Engineer: The target is a MoaD/ThiS family protein from Pedobacter.

Target sequence: MKIKMYAVLKDYFPNTLEIASDIKAISELQKVLEDQNPSAKAILKLSRFAVDDAFVSLDFALKGGETISVIPPSSGG

Starting binder: MKKEEKLKLFDKFKDEIIKFAKENGFSEEEIEYYKVIFRIFRRLIINPEYSKFTLEQFLDIVEQFFGDEENKEIRKIYLKYKIEFRFLD

The two are predicted to dock like this:
Amino acid sequence: MKIKMYAVLKDYFPNTLEIASDIKAISELQKVLEDQNPSAKAILKLSRFAVDDAFVSLDFALKGGETISVIPPSSGG
Amino acid sequence: MKKEEKLKLFDKFKDEIIKFAKENGFSEEEIEYYKVIFRIFRRLIINPEYSKFTLEQFLDIVEQFFGDEENKEIRKIYLKYKIEFRFLD
Repeated sequence: MKIKMYAVLKDYFPNTLEIASDIKAISELQKVLEDQNPSAKAILKLSRFAVDDAFVSLDFALKGGETISVIPPSSGG
Repeated sequence: MKKEEKLKLFDKFKDEIIKFAKENGFSEEEIEYYKVIFRIFRRLIINPEYSKFTLEQFLDIVEQFFGDEENKEIRKIYLKYKIEFRFLD
């Protein structure tokens, strides 16, 4: 799956990040990202995730191969 | 019936934000951030079956991106939109 980072998240991650498809839910993705860069934990908890230009909840099931956008609030919200 | 009016108002809100951003020297990346957000929210208005959100829940999420007091001019544009949008409910 491909992960697109927006706004301030580009200070913590590459603009586009590719992750193996064994992640089953957005909550697992969030945890993987937090573990990869713990400094981003606070902003990730405030961020929303979108699949196919639609916001999804943390329990949204992933099939693999999706493009996921991580969208922080404009100023910490 | 009100969907078309909501879309027109949302598009006006989008145009005001993008105009402000361009006039105030926002980078192309910052403008793209707003454009992506507007595309997502427009889709929510069009197709509520992809969303569990009521009208108030929708506005609460929009506020996360535009309602911050630190961005006073953006906030002013958003507050105007929020008031007008509620009158269409």

Analyst: All structures and binding outcomes here are computed predictions, not measurements.

Engineer: The first mutant is R39Y+F65W. Binder Arg39 forms a salt bridge with target Asp53, while binder Phe65 lies against target Arg48, Phe55, Ile71 and Pro73. What happens?

Analyst: The predicted effect is negative, and no reliable binding pose emerges. Losing the charge pair or crowding position 65 could each be responsible.

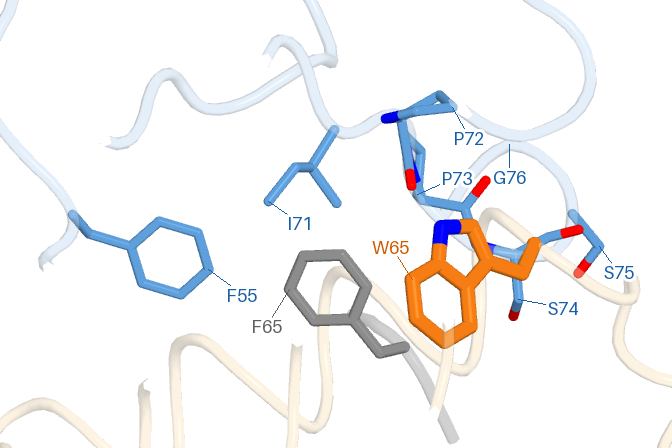
F65W overlaid on the parent's pose near target Phe55, Ile71 and Pro73, with the old side chain gray, the new one orange and target residues blue. Only one of the repeated predictions is pictured each time, with dashes for its possible hydrogen bonds; the discussion ignores those that don't recur across predictions.

Engineer: F65K+E70F changes the same phenylalanine, plus binder Glu70, a loop residue with no consistent target contact.

Analyst: The modelled interface deteriorates, leaving the binder's placement uncertain. A charged lysine probably suits that largely nonpolar patch poorly, though the loop mutation may contribute.

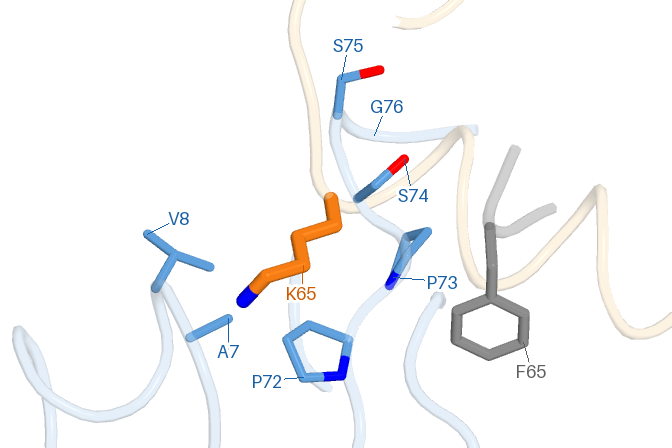
F65K overlaid on the parent's pose, near target Pro72, Pro73 and Ser74.

Engineer: What about Y33V+F66L+D68E? Binder Tyr33 touches target Ala7, Ile71, Pro72 and Ser74, hydrogen bonding to the backbone of the last two. Binder Phe66 grazes target Ser74, and binder Asp68 meets target Ser75.

Analyst: This has a negative predicted effect, with no dependable pose. Valine lacks tyrosine's reach and hydroxyl, which is one plausible cause.

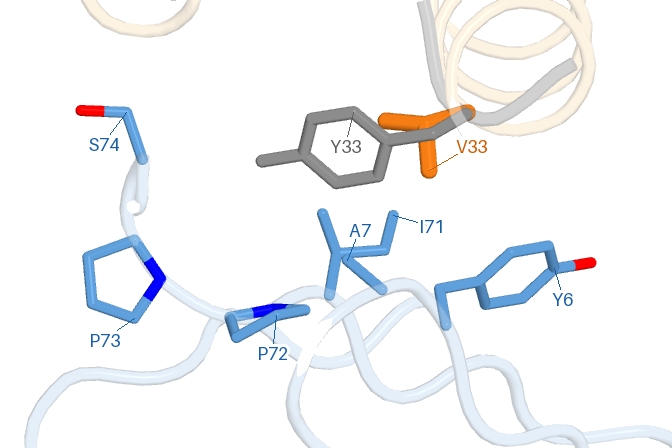
Y33V beside target Ala7, Ile71, Pro72 and Ser74.

Engineer: R39Q+F65M replaces the arginine paired with target Asp53 and the ring against target Phe55 and Ile71.

Analyst: The modelled interface deteriorates, and the new contacts cannot be assigned. Glutamine has no charge and methionine no flat ring, so either could weaken an anchor.

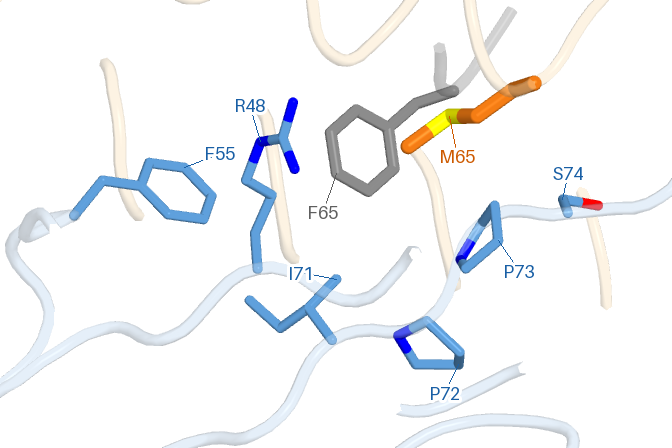
F65M among target Arg48, Phe55, Ile71 and Pro73.

Engineer: Y33W+E70R swaps the tyrosine bonded to the target backbone and reverses the charge of binder Glu70, which has no regular target partner.

Analyst: The predicted effect is negative. Without a trustworthy pose, the contacts offer no explanation, and neither mutation can be blamed alone.

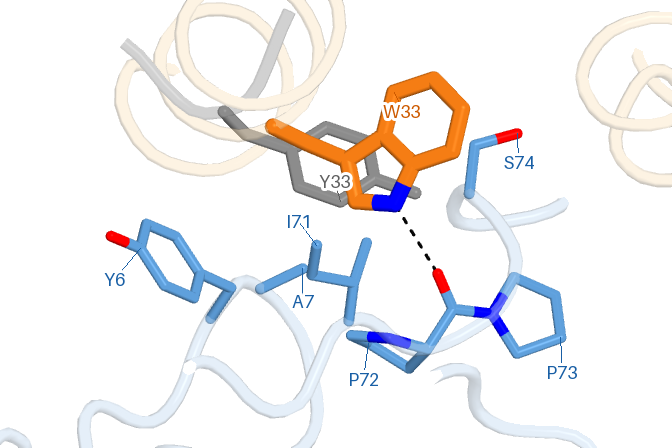
Y33W near target Tyr6, Ala7 and Pro72.

Engineer: And F66K+N71D? Binder Phe66 only brushes target Ser74, and binder Asn71 sits in a loop without lasting target contact.

Analyst: Here the modelled interface deteriorates and the docking is unclear. So little direct contact hardly explains that; perhaps Phe66 supports the binder's own fold.

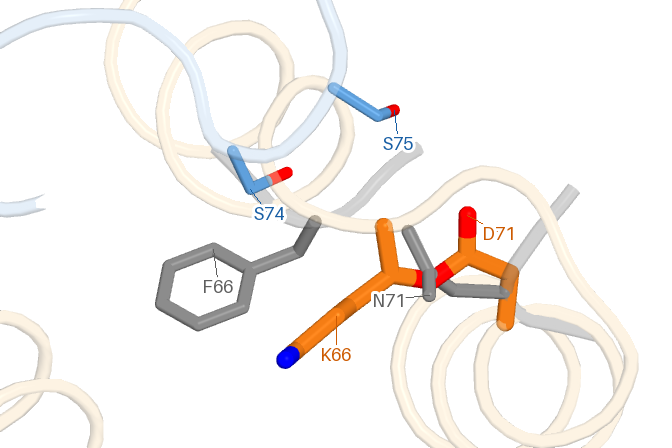
F66K+N71D overlaid on the parent's pose, beside target Ser74 and Ser75.

Engineer: I61E+F65W alters two residues one turn apart on the binder's third helix. Binder Ile61 and Phe65 both rest against target Arg48 and Phe55, and the phenylalanine also reaches target Ile71 and Pro73. How does it fare?

Analyst: A negative effect is predicted, and the binder cannot be placed with certainty. Glutamate could in principle pair with target Arg48, but it may sit poorly against the nonpolar ring of target Phe55. Both F65W mutants fare worse, hinting that tryptophan is too bulky there, though neither isolates it.

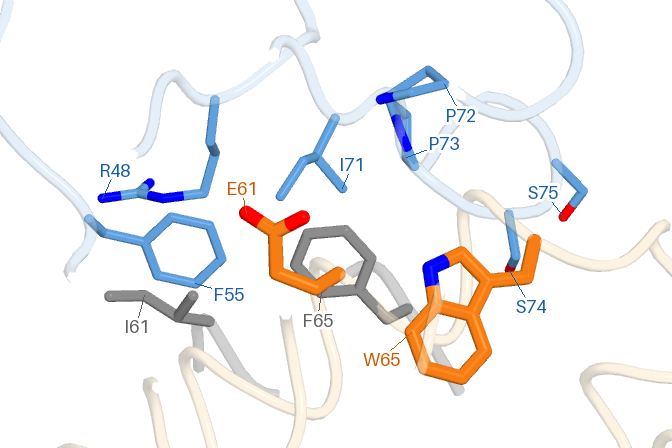
I61E+F65W overlaid on the parent's pose, near target Arg48, Phe55, Ile71 and Pro73.

Engineer: F53L+F65Y changes binder Phe53, a loop residue with no stable target contact, and adds a hydroxyl to the ring facing target Arg48, Phe55, Ile71 and Pro73.

Analyst: The modelled interface improves, and this mutant becomes the parent. Binder Tyr65 keeps much of the packing and hydrogen bonds to the backbone of target Ile71, while binder Leu53 makes no consistent contact. Elsewhere, binder Tyr50 gains a hydrogen bond to target Asp52. Tyrosine at 65 plausibly suits a nonpolar patch with a polar backbone group within reach, but the two mutations are not separated.

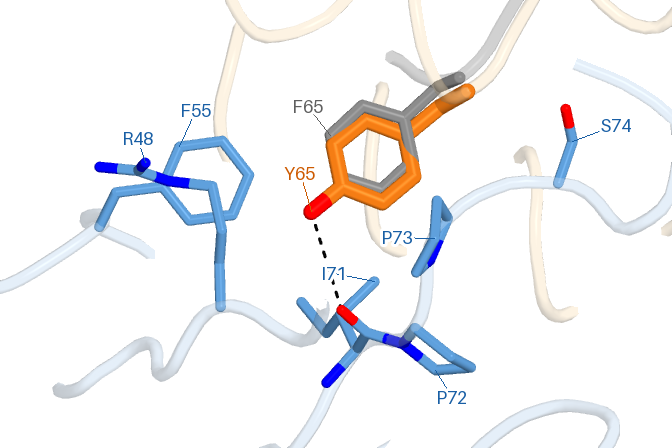
F65Y with target Phe55, Ile71, Pro72 and Pro73.

Engineer: Next is Y33P+Y50R+Y65F. Binder Tyr33 bonds to the target backbone from Pro72 to Ser74, binder Tyr50 to target Asp52, and binder Tyr65 to the backbone of target Ile71.

Analyst: The predicted effect is strongly negative, with no credible pose. All three hydroxyls disappear, and proline may also distort the binder's second helix.

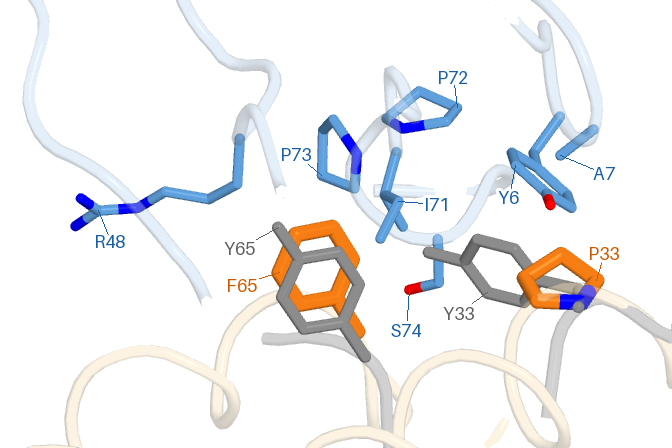
Y33P+Y65F around target Ile71, Pro72, Pro73 and Ser74.

Engineer: How does Y33W+Q64E+D68A fare? Besides that backbone-binding Tyr33, it replaces binder Gln64, whose main chain bonds to target Ser74, and binder Asp68, which bonds to the backbone of target Gly76.

Analyst: The modelled interface deteriorates sharply, and the binder has no clear placement. Lost side-chain hydrogen bonds at 33 and 68 might matter, as might the added charge.

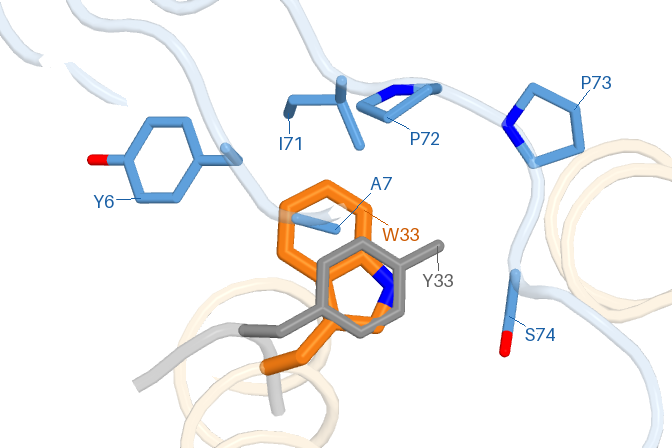
Y33W alongside target Ala7, Pro72, Pro73 and Ser74.

Engineer: In D15N+Y33W+F58T, binder Asp15 has no regular target contact, binder Tyr33 touches target Ala7 as well as that backbone stretch, and binder Phe58 rests on target Phe55.

Analyst: The predicted effect is strongly positive, making this the new parent. Binder Trp33 spreads over target Ala7 and Ile71 through Ser75, hydrogen bonding to the Pro72 backbone. Binder Asn15 and Thr58 make no lasting contact. Binder Glu30, Ile37 and Phe41 pick up target Ser75, Ile71 and Phe55 respectively, while binder Tyr50 lets go.

The broad indole ring seems to fit this stretch. However, Y33W also appears in two mutants that fare worse, so any benefit probably depends on the accompanying residues.

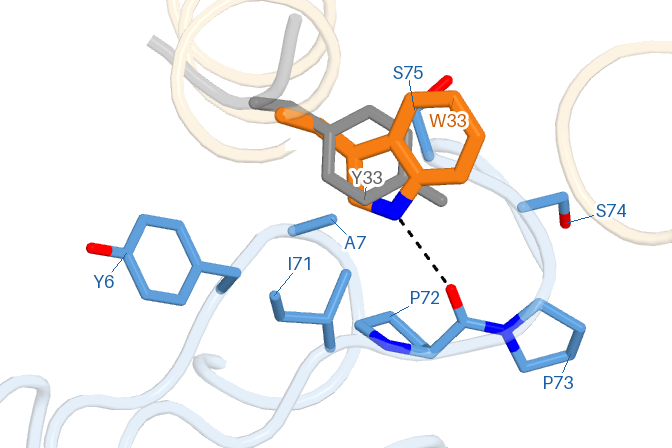
Y33W with target Ala7 and Ile71 through Ser75.

Engineer: R39K+Y65M alters the arginine paired with target Asp53 and the tyrosine that touches target Phe55 and Pro73 and bonds to Ile71.

Analyst: The modelled interface deteriorates greatly. Binder Lys39 hardly reaches target Asp53, suggesting that charge alone is insufficient. Binder Met65 still touches target Arg48 and Ile71 but loses Phe55, Pro73 and the Ile71 hydrogen bond. Either loss could matter.

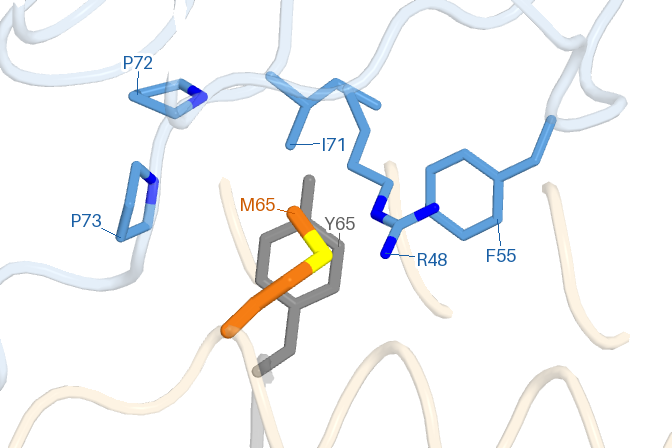
Y65M against target Arg48, Phe55, Ile71 and Pro73.

Engineer: What of I37L+S51G? Binder Ile37 leans on target Ile71, while binder Ser51, in a loop, has no settled contact.

Analyst: Its predicted effect is strongly negative. Binder Leu37 switches to target Phe55, and binder Gly51 makes a main-chain hydrogen bond with target Ser57. Meanwhile binder Trp33 loses target Pro72 and Ser75, which may outweigh the gains.

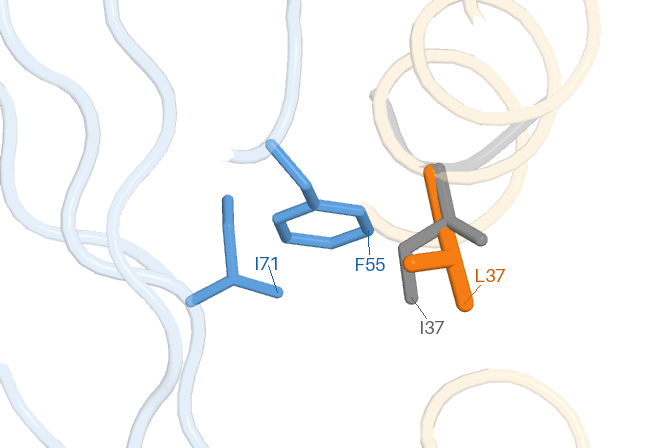
I37L beside target Phe55 and Ile71.

Engineer: E29D+S51G combines that same loop mutation with shortening binder Glu29, the salt-bridge partner of target Lys10.

Analyst: The modelled interface deteriorates markedly, although binder Asp29 keeps the bridge. Binder Gly51 skims target Ala54 and Phe55, and binder Lys52 and Leu53 lose the contacts they have with target Val56 in the parent. Glycine may loosen that loop, though its effect is not isolated.

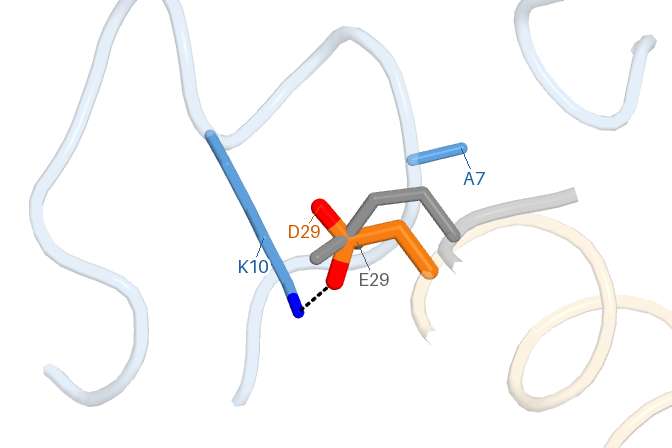
E29D near target Ala7 and Lys10.

Engineer: Consider E30R+W33F+F41Y. Binder Glu30 touches target Ser75, binder Trp33 covers the stretch around target Pro72, and binder Phe41 meets target Phe55.

Analyst: A large negative effect is predicted, with no reliable pose. Phenylalanine offers less surface than tryptophan and no side-chain hydrogen bond, but the charge reversal or added hydroxyl could also interfere.

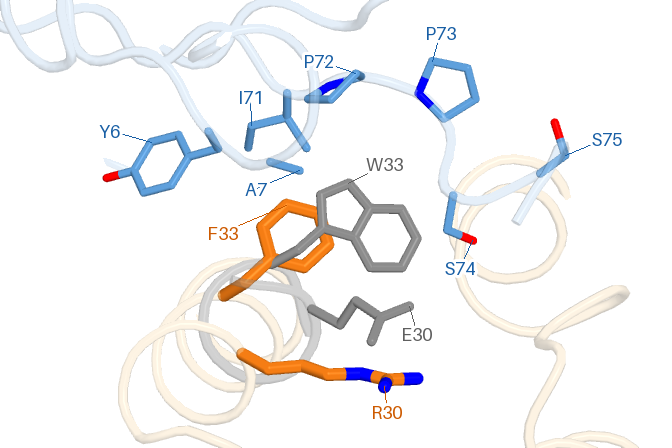
E30R+W33F near target Ala7, Pro72 and Ser75.

Engineer: And V36A+S51G+Q64E? Alongside the Ser51 mutation, it trims binder Val36, which touches target Tyr6 and Ile71, and replaces binder Gln64, now hydrogen bonded to target Arg48 and the Leu46 backbone.

Analyst: The modelled interface deteriorates substantially. Binder Glu64 forms a salt bridge with target Arg48 but loses the Leu46 bond, presumably because it lacks glutamine's hydrogen-bond donor. Binder Ala36 keeps only target Tyr6, and binder Gly51 makes just glancing contact. The new charge pair apparently cannot offset the combined losses.

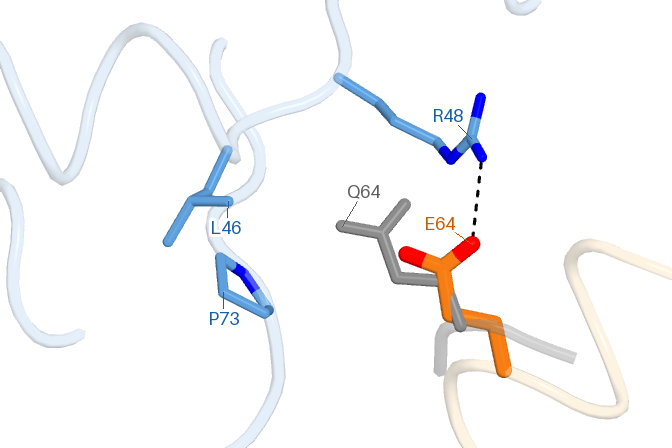
Q64E with target Leu46, Arg48 and Pro73.

Engineer: K2N+I37L+D89Q changes the isoleucine on target Ile71, plus binder Lys2 and Asp89, which lie at the chain ends without persistent target contacts.

Analyst: The predicted effect is strongly negative. The ends stay uninvolved, binder Leu37 scarcely meets target Ile71, and binder Trp33 loses its bond to target Pro72. Both I37L mutants lose that bond, suggesting that isoleucine's shape helps seat the tryptophan one helical turn away.

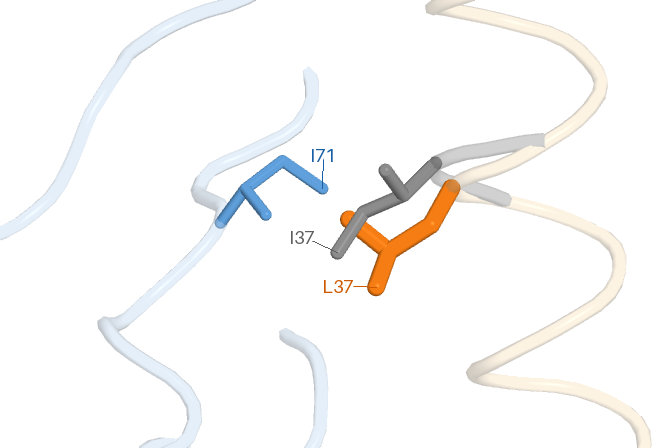
I37L next to target Ile71.

Engineer: In R43K+D60G+E70W, binder Arg43 bonds to the backbone of target Asp52, while binder Asp60 and Glu70 lightly touch target Arg48 and Ser74 respectively.

Analyst: The modelled interface deteriorates severely, and no convincing pose remains. Lysine may not reproduce arginine's bond, and glycine may destabilize the third helix, but the cause is unresolved.

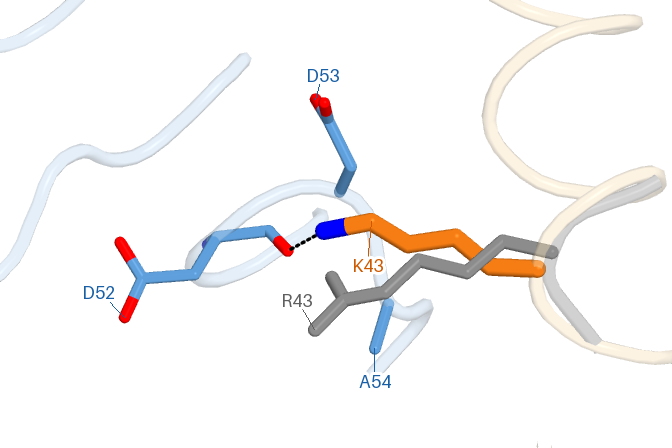
R43K beside target Asp52, Asp53 and Ala54.

Engineer: Which design comes out best overall?

Analyst: The one carrying D15N+Y33W+F53L+F58T+F65Y. Its modelled interface improves greatly over the start and is predicted with confidence.

Final binder: MKKEEKLKLFDKFKNEIIKFAKENGFSEEEIEWYKVIFRIFRRLIINPEYSKLTLEQTLDIVEQYFGDEENKEIRKIYLKYKIEFRFLD

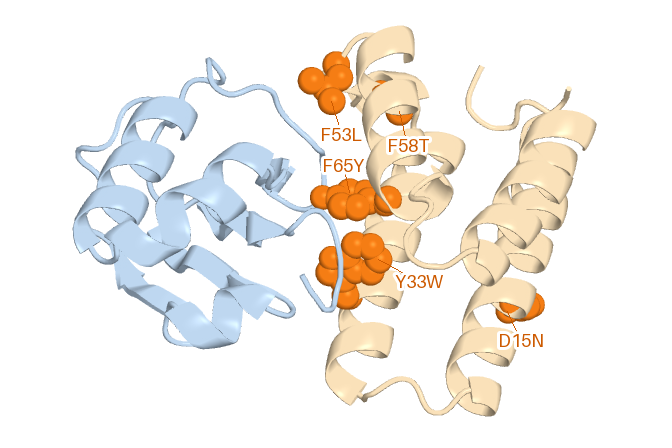
The final complex, with the target pale blue, the binder pale orange and side chains differing from the start as orange spheres.

Engineer: So what does this target want from a binder?

Analyst: The predictions favor two aromatic side chains that can also donate hydrogen bonds: binder Trp33 and Tyr65, which cover the target around Ile71 and Pro73 and bond to its backbone. Nonpolar binder residues Val36, Ile37, Ile40, Phe41 and Ile61 fill in against target Tyr6, Phe55 and Ile71, while binder Lys52 and Leu53 extend the contact to target Val56.

Around that core, they favor binder Glu29 and Glu32 opposite target Lys10, binder Arg39 and Arg43 at target Asp53 and Asp52, and a neutral amide at binder position 64 beside target Arg48.

They disfavor mutants with nonaromatic residues at binder positions 33 or 65, tryptophan at 65, leucine at 37, glycine at 51, or either of those arginines replaced. Every mutant combines several mutations, so these individual preferences remain inferences.